# Mutating a nanobody against a DUF7768 domain-containing protein

Target, a DUF7768 domain-containing protein: MSRMKKLIYTAMSKKNFFQKWRIVKFVLENGQVPLNPFMLFDYFLVDSIDHDLVRNSNNAIIERCDELWTFGEIADGVKKEIEIAKKLNKPIKYFDISKLPEEIKEIQENKIIFEGD

Starting nanobody, numbered sequentially along the chain: QVQLQESGGGLVQAGGSLRLSCVASGRTISIDTMVWFRQAPGKERKFVAAIEGGRTSYAESVKGRFTISRDNAKNTVHLQMNSLKPEDTAVYYCHSVDRFTLREYWGKGTQVTVSS

Co-folded model of the target and the binder:
């Protein structure tokens, strides 16, 4: 008997666009369903439409996901996504990707690193 | 069969420049994510620069000094390395990801040695 898999919003800095495939693979290998904003909204398409439309769409996606998992250093956009997930009482996990391509490792919230720090 | 072949490495004095090239055969790389990684002896492989379409990203340690570019007509990716430092000494690897199959391809690497 299988349980319904969880839908995971994969929050990541746009700087890490080249890692999106490894991030999606990681979520799949952990038995869950990834929703990656940079795969759903091709990064280059974002420059051709109003940025608020993409932002609002990503926020709506977070509302429908079961959990939010962050990957890499926390950019300003990801901070906002974390706040949405917290307001909605959604579980949040934090992952260090500094050792890609070799590994992705879960870290505690008190060890997260913000972009620019 | 898919092959990535790096060239342009060598020995250079600090402050100098090198231009690395990565020629792909066996597939067209124009829509791939193309990445340069480097690995110093005894260290883990580290990201240097990436290009996908017209978008680029750089490791903080190389911003302003390195430029990644792609020549789709020649199926080639370049890494222009300026203001080289001894810390840039490493084997530089070209890496390709097929966006449809998620297959990864790696070159054999090219040595860059920066002397002080």
């Amino acid at each position: 008997m299988s349980r319904m898999k969880k839908l995971i919003y994969t929050a990541m800095s746009k700087k890490n666009f080249f890692q999106k495939w490894r991030i999606v693979k990681f979520v799949l290998e952990n038995g869950q369903v990834p929703l990656n904003p940079f795969m759903l909204f091709d990064y280059f398409l974002v420059d051709s439409i109003d940025h608020d439309l993409v932002r609002n769409s990503n926020n709506a996606i977070i509302e429908r996901c079961d959990e939010l998992w962050t990957f890499g250093e926390i950019a300003d956009g990801v901070k906002k996504e974390i706040e949405i997930a917290k307001k909605l009482n959604k579980p949040i996990k934090y992952f260090d990707i500094s050792k890609l391509p070799e590994e992705i490792k879960e870290i505690q919230e008190n060890k997260i690193i913000f972009e620019g720090d | 069969q898919v092959q990535l072949q790096e060239s342009g490495g060598g020995l250079v004095q600090a402050g100098g420049s090198l231009r690395l090239s990565c020629v792909a055969s066996g597939r067209t790389i124009s829509i791939d994510t193309m990445v340069w990684f480097r690995q110093a002896p005894g260290k883990e492989r580290k990201f240097v620069a990436a290009i996908e379409g017209g978008r680029t990203s750089y490791a903080e340690s190389v911003k302003g000094r390195f430029t990644i570019s792609r020549d789709n007509a020649k199926n080639t990716v370049h890494l222009q390395m300026n203001s080289l430092k001894p810390e840039d000494t490493a084997v530089y690897y070209c890496h390709s990801v097929d966006r449809f199959t998620l297959r990864e391809y790696w070159g054999k690497g090219t040595q860059v040695t920066v002397s002080s």

All structures and outcomes here are computational predictions, and none was measured in an experiment.

1. Ala50→Lys made predicted binding much weaker. In the starting design, which served as the baseline, this CDR2 alanine lay against the target's Phe17 and Phe18. With lysine there, the nanobody could no longer be placed reliably on the target. A long, charged side chain probably fitted poorly where a methyl group had met aromatic rings.

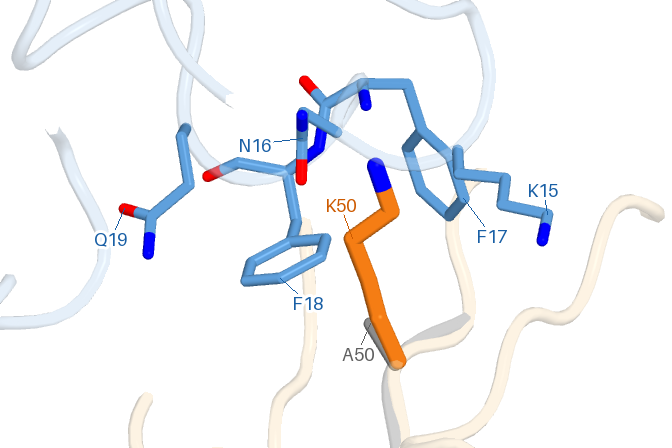
Ala50→Lys, overlaid on the baseline pose near target Phe17 and Phe18, with the old side chain in gray, the new one in orange and target residues in blue. The close-ups each come from a single predicted structure, whose polar contacts are dashed; the text goes by what most predictions agree on, which may be fewer bonds.

2. Thr33→Ile + Ile51→Leu + Glu52→Pro + Val97→Ile was predicted to destabilize the complex severely, leaving no dependable binding geometry. In the baseline, Thr33 of CDR1 touched target Phe18, and Val97 of CDR3 touched target Trp21. In CDR2, Ile51 only grazed target Phe17, while Glu52 rested on that ring and formed a salt bridge with target Lys20. Proline would remove the charge and constrain the backbone, making it a plausible culprit, but the mutations could not be judged separately.

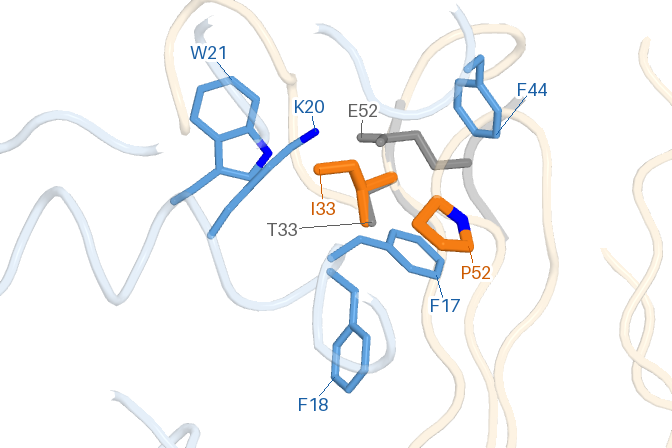
Glu52→Pro and Thr33→Ile, overlaid on the baseline pose near target Phe17, Phe18 and Lys20.

3. Leu102→Met left predicted binding essentially unchanged. The CDR3 leucine had leaned on target Trp21, and methionine did the same. Swapping one medium-sized nonpolar side chain for another reached no new partner, and the baseline kept its leucine.

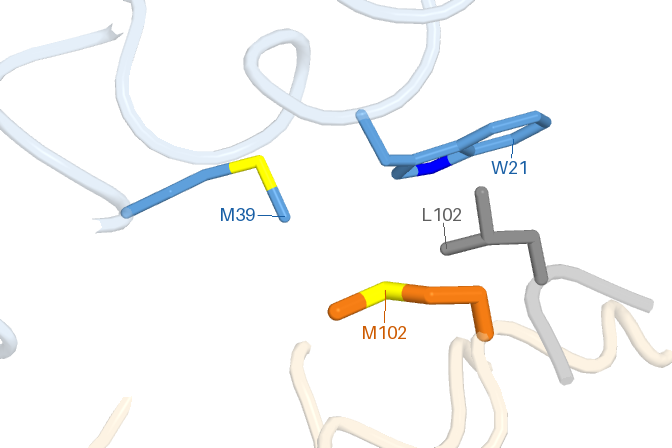
Leu102→Met beside target Trp21 and Met39.

4. Leu102→Trp improved predicted binding. Where leucine had met only target Trp21, the larger indole ring also reached target Val24 and Met39. Elsewhere, the nanobody's framework Arg45 gained a salt bridge with the target's Glu102. Read alongside the methionine variant, this suggested a hydrophobic patch broad enough to reward a large, flat side chain. The variant became the baseline.

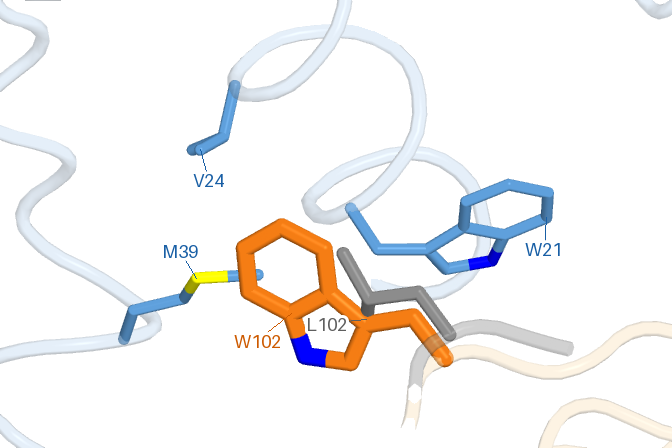
Leu102→Trp with target Trp21, Val24 and Met39.

5. Arg55→His made little difference to predicted binding. In the baseline, this CDR2 arginine lay against target Phe17 and Tyr43, and histidine retained only the Tyr43 contact. The nanobody's Glu52 also came close to target Asp42, a pairing of like charges. Position 55 apparently did not require a long, positive side chain, but the mutation was not carried forward.

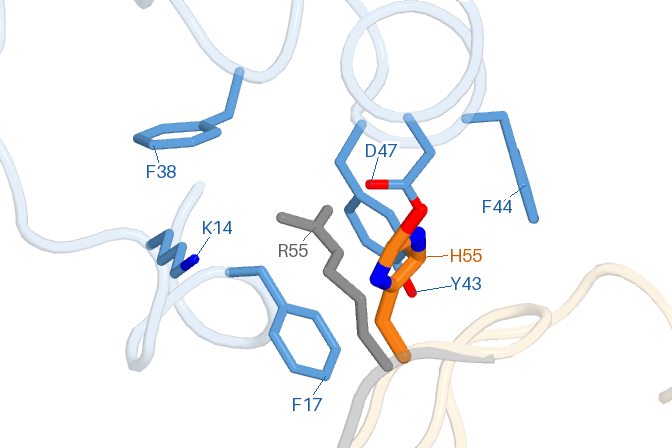
Arg55→His near target Phe17, Tyr43, Phe44 and Asp47.

6. With Thr33→Asp, predicted binding was sharply reduced, and no trustworthy pose emerged. The CDR1 threonine had sat against target Phe18. Aspartate is similar in size but trades a methyl group and a hydroxyl for a carboxylate, which is costly to shield from water. That cost probably made it a poor neighbor for the ring, and Thr33 stayed.

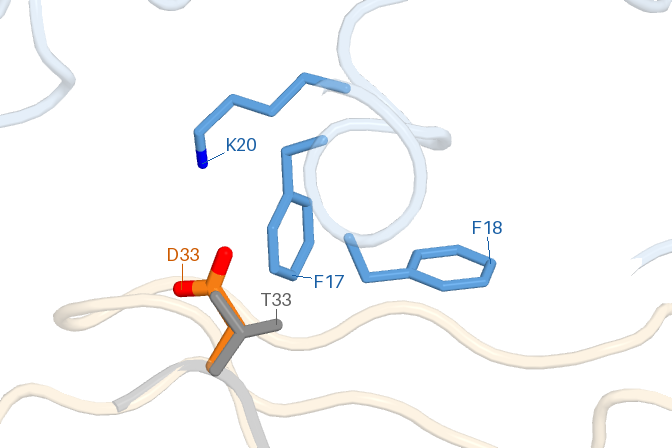
Thr33→Asp, overlaid on the baseline pose near target Phe17, Phe18 and Lys20.

7. Glu52→Met was expected to hurt binding badly. Methionine preserved the glutamate's contact with target Phe17 and added one with target Tyr43, but it could not form the salt bridge to target Lys20. The nanobody's Ser57 also lost its packing against target Lys15. The extra nonpolar contact seemed a poor exchange for the charge pair, so the baseline kept Glu52.

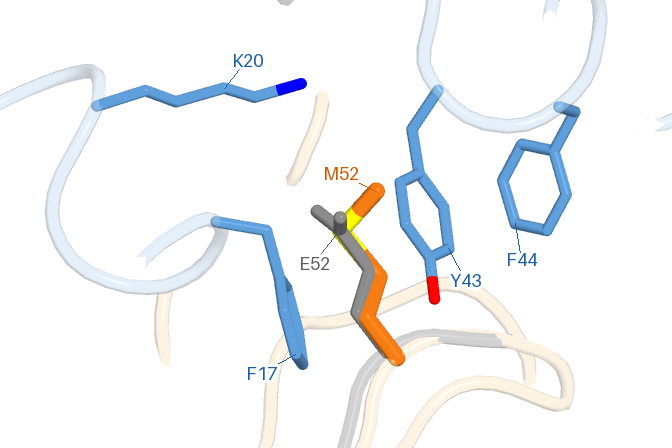
Glu52→Met among target Phe17, Lys20, Tyr43 and Phe44.

8. Gly53→Leu + Arg55→Phe + Thr56→Gln + Ser57→Asp, all in CDR2, gave far weaker predicted binding and no reliable complex. In the baseline, Gly53 and Thr56 had merely brushed target Tyr43 and Phe17, respectively, while Arg55 contacted both. Ser57 had hydrogen-bonded to the backbone of target Lys15 and nestled against that residue, Phe17 and Phe18. A carboxylate may have been unwelcome in that close setting, though this variant could not single it out.

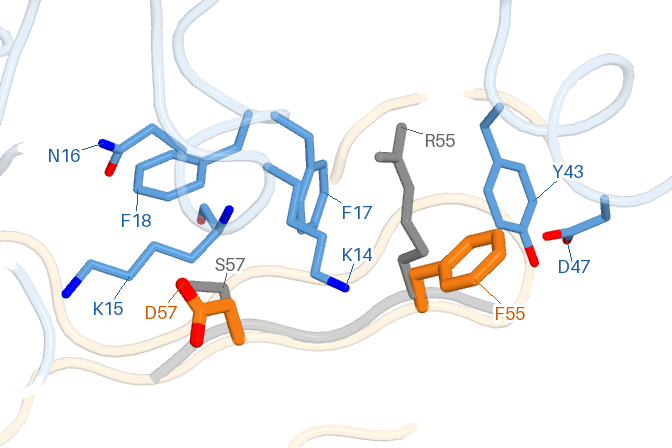
Ser57→Asp and Arg55→Phe, overlaid on the baseline pose near target Lys15, Phe17, Phe18 and Tyr43.

9. Glu52→Ile greatly reduced predicted binding. Like methionine, isoleucine touched target Phe17 and Tyr43 but gave up the salt bridge with target Lys20. The nanobody's Ala50 and Ser57 both lost contact with Phe17, while its Arg99 gained contact with target Phe44. Since a flexible and a branched hydrophobic residue had fared alike, the missing carboxylate was the simplest shared explanation.

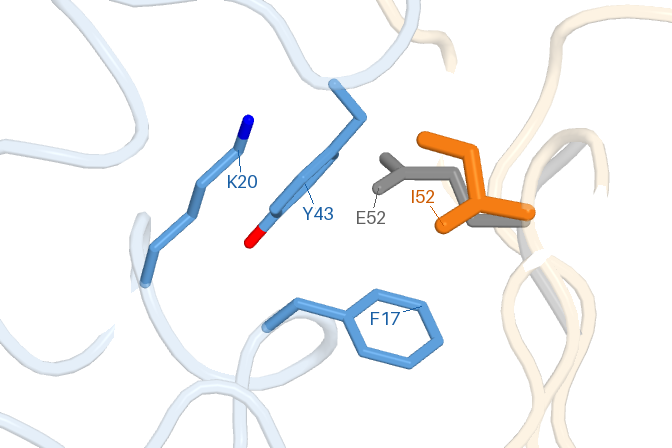
Glu52→Ile beside target Phe17, Lys20 and Tyr43.

10. Val35→Tyr + Ala50→Met + Gly53→Thr + Ser57→Ala was predicted to be strongly destabilizing, and the nanobody's placement became uncertain. Val35 of CDR1, Ala50 and Ser57 had all bordered target Phe18, whereas Gly53 had hardly met target Tyr43. Enlarging positions 35 and 50 may have crowded Phe18, and alanine at 57 removed the hydroxyl available for bonding to the target's Lys15 backbone. Either effect could have contributed, and none of the mutations was kept.

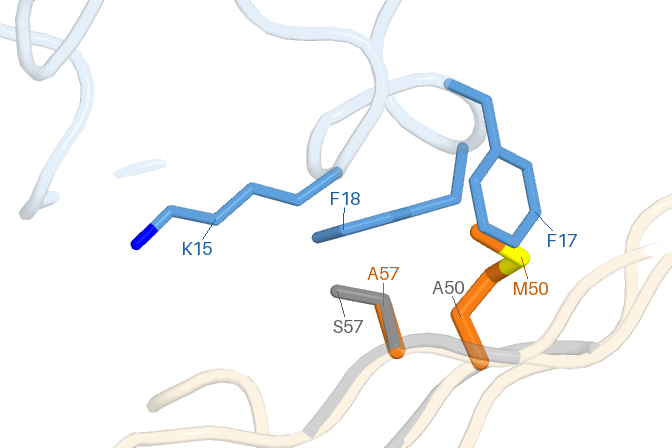
Ser57→Ala and Ala50→Met, overlaid on the baseline pose near target Lys15, Phe17 and Phe18.

11. Gly53→Leu had no clear effect on predicted binding. Glycine had only skimmed target Tyr43, whereas leucine lay against both Tyr43 and Phe44. The contacts did not explain why this extra packing brought no gain. The result did suggest that Leu53 alone had not caused the loss in variant 8. The baseline retained glycine.

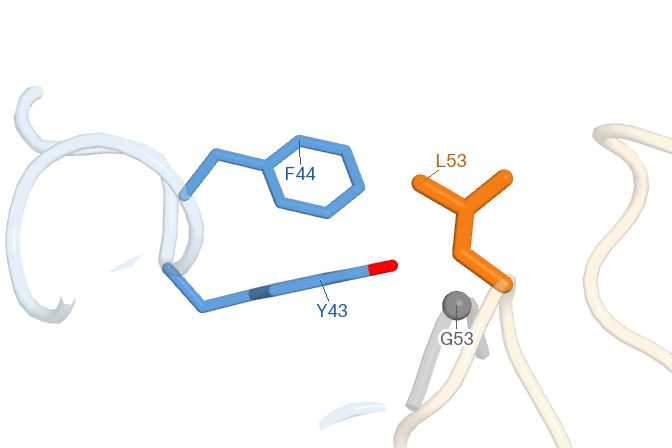
Gly53→Leu next to target Tyr43 and Phe44.

12. Ile31→Asp + Ile51→Thr + Arg55→His + Val97→Leu made predicted binding stronger. Position 31 in CDR1 had no persistent target contact before or after, and position 51 still only grazed target Phe17. Leu97 rested on target Trp21, as valine had. His55 kept the arginine's contacts with target Phe17 and Tyr43, added Phe44, and hydrogen-bonded to Tyr43, as suits a ring that is both flat and polar. Elsewhere, the nanobody's Ala50 lost contact with Phe17, its Ser57 stopped packing against target Lys15, and its Glu44 approached the like-charged target Glu103. Histidine had been neutral alone in variant 5, so the gain could be credited only to the set, which was carried forward whole as the new baseline.

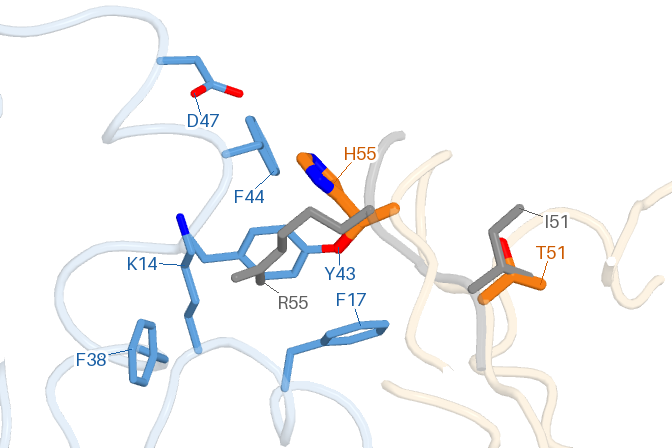
Arg55→His and Ile51→Thr near target Phe17, Tyr43 and Phe44.

13. For Thr56→Leu + Ser57→Asn + Leu97→Val + Arg99→Gly, predicted binding was much weaker, with no credible pose. Thr56 had been marginal to target Phe17, but Ser57 had supplied the hydrogen bond to the target's Lys15 backbone. In CDR3, Leu97 had touched target Trp21, and Arg99 had formed a salt bridge with target Asp42. Valine at 97 had been tolerated in earlier baselines, so replacing the serine or removing the arginine's charge seemed the likelier cause. The baseline stood.

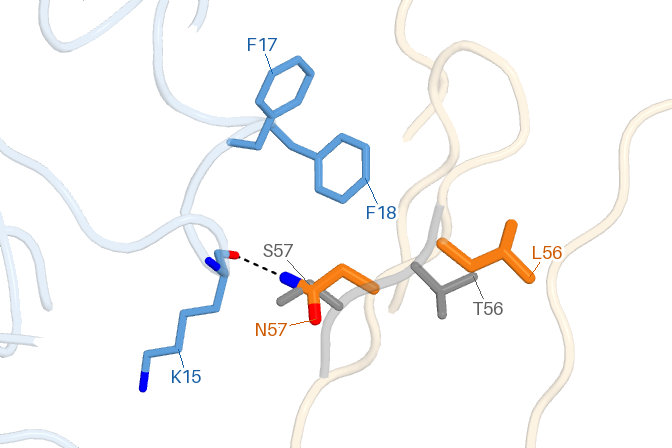
Ser57→Asn and Thr56→Leu near target Lys15, Phe17 and Phe18.

14. Thr33→Met + Thr51→Leu + Glu52→Val + His55→Met was expected to hurt binding severely, and it yielded no well-defined complex. Thr33 had adjoined target Phe18, and Thr51 had lightly touched target Phe17. In this baseline, Glu52 paired with target Lys20 and made a backbone hydrogen bond with target Tyr43, to which His55 also hydrogen-bonded. The nonpolar replacements could supply neither the salt bridge nor the histidine's polar contact. The loss agreed with the single mutations at position 52, although the other changes may have added to it.

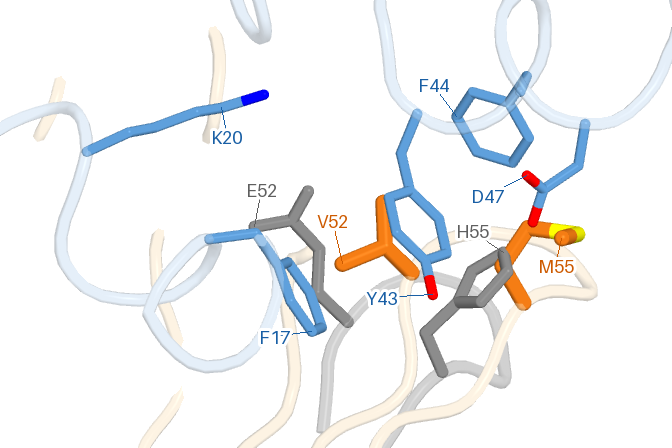
His55→Met and Glu52→Val near target Phe17, Lys20, Tyr43 and Phe44.

15. Glu52→Asp + Thr56→Gln + Ser57→Ala + Arg99→Pro lowered predicted binding steeply and left the pose unresolved. Aspartate kept the charge at 52 but, being shorter, may not have reached target Lys20. Thr56 had had little contact to lose, while alanine removed the serine hydroxyl near the target's Lys15 backbone, and proline removed the charge that paired with target Asp42. With so much altered together, the variant did not establish whether aspartate alone could replace Glu52.

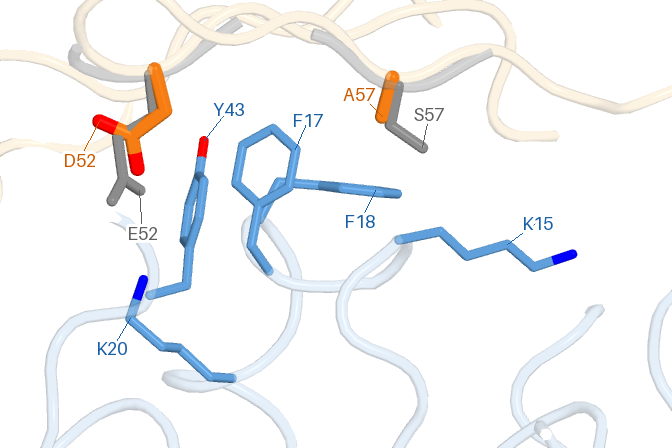
Ser57→Ala and Glu52→Asp, overlaid on the baseline pose near target Lys15, Phe17 and Lys20.

16. His55→Pro + Thr56→Ile + Ser57→Leu + Glu104→Gln was predicted to destabilize the complex greatly, and no convincing pose remained. His55 had engaged target Phe17, Tyr43 and Phe44, Thr56 had brushed Phe17, and Ser57 had bonded to the target's Lys15 backbone. Glu104 of CDR3 had lain against target Trp21 and formed a salt bridge with target Arg22. Neither proline nor leucine offers a hydrogen-bonding side chain, and glutamine keeps the shape of glutamate without its charge. Any of these losses might have mattered, and the baseline was retained.

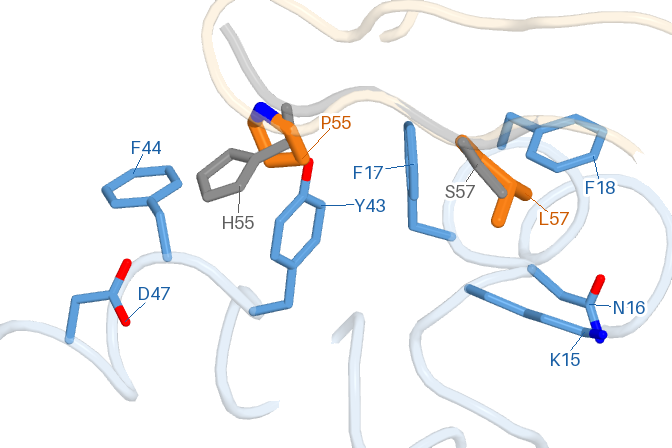
His55→Pro and Ser57→Leu, overlaid on the baseline pose near target Lys15, Phe17, Tyr43 and Phe44.

The best design overall was variant 12, which differed from the start by Ile31→Asp + Ile51→Thr + Arg55→His + Val97→Leu + Leu102→Trp. Its predicted binding was far stronger than that of the starting nanobody, although the modelled interface was only moderately certain.

Final sequence: QVQLQESGGGLVQAGGSLRLSCVASGRTISDDTMVWFRQAPGKERKFVAATEGGHTSYAESVKGRFTISRDNAKNTVHLQMNSLKPEDTAVYYCHSLDRFTWREYWGKGTQVTVSS

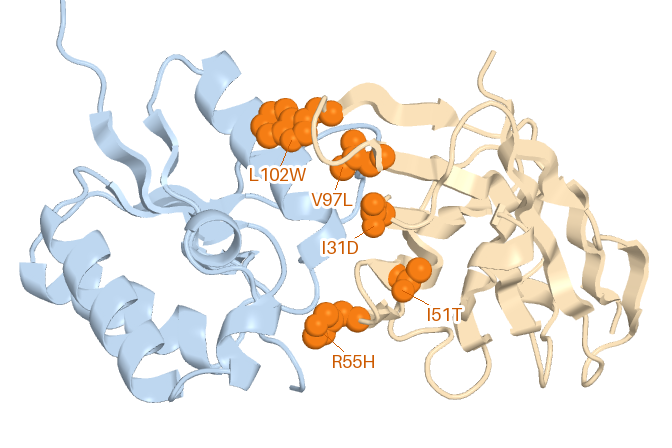
The final complex, with the target in pale blue, the nanobody in pale orange and the side chains that differ from the start as orange spheres.

Against this target, the predictions favored compact, uncharged residues around target Phe17 and Phe18. The nanobody's Thr33, Val35, Ala50 and Ser57 lined this site, together with framework Phe47, and a charge introduced at 33 or 50 sharply weakened predicted binding. The patch formed by target Trp21, Val24 and Met39 instead favored a large aromatic residue at nanobody position 102, the only improvement traced to a single mutation. Leu97 also rested on Trp21, while framework Phe37, Arg45 and Trp106 contacted target Pro101.

The predictions also favored keeping the polar partners around these hydrophobic sites. The clearest case was the nanobody's Glu52, paired with target Lys20, where hydrophobic replacements are best avoided. Every variant that replaced Ser57, Arg99 or Glu104 lost heavily, which argued for preserving their links to the target's Lys15 backbone, Asp42 and Arg22, respectively, although none was mutated alone. Position 55 accepted arginine or histidine beside target Tyr43, and position 53 tolerated leucine without benefit. Added nonpolar contact was therefore not enough in itself: the predictions favored it on the Trp21 patch, with the existing salt bridges to the target left intact.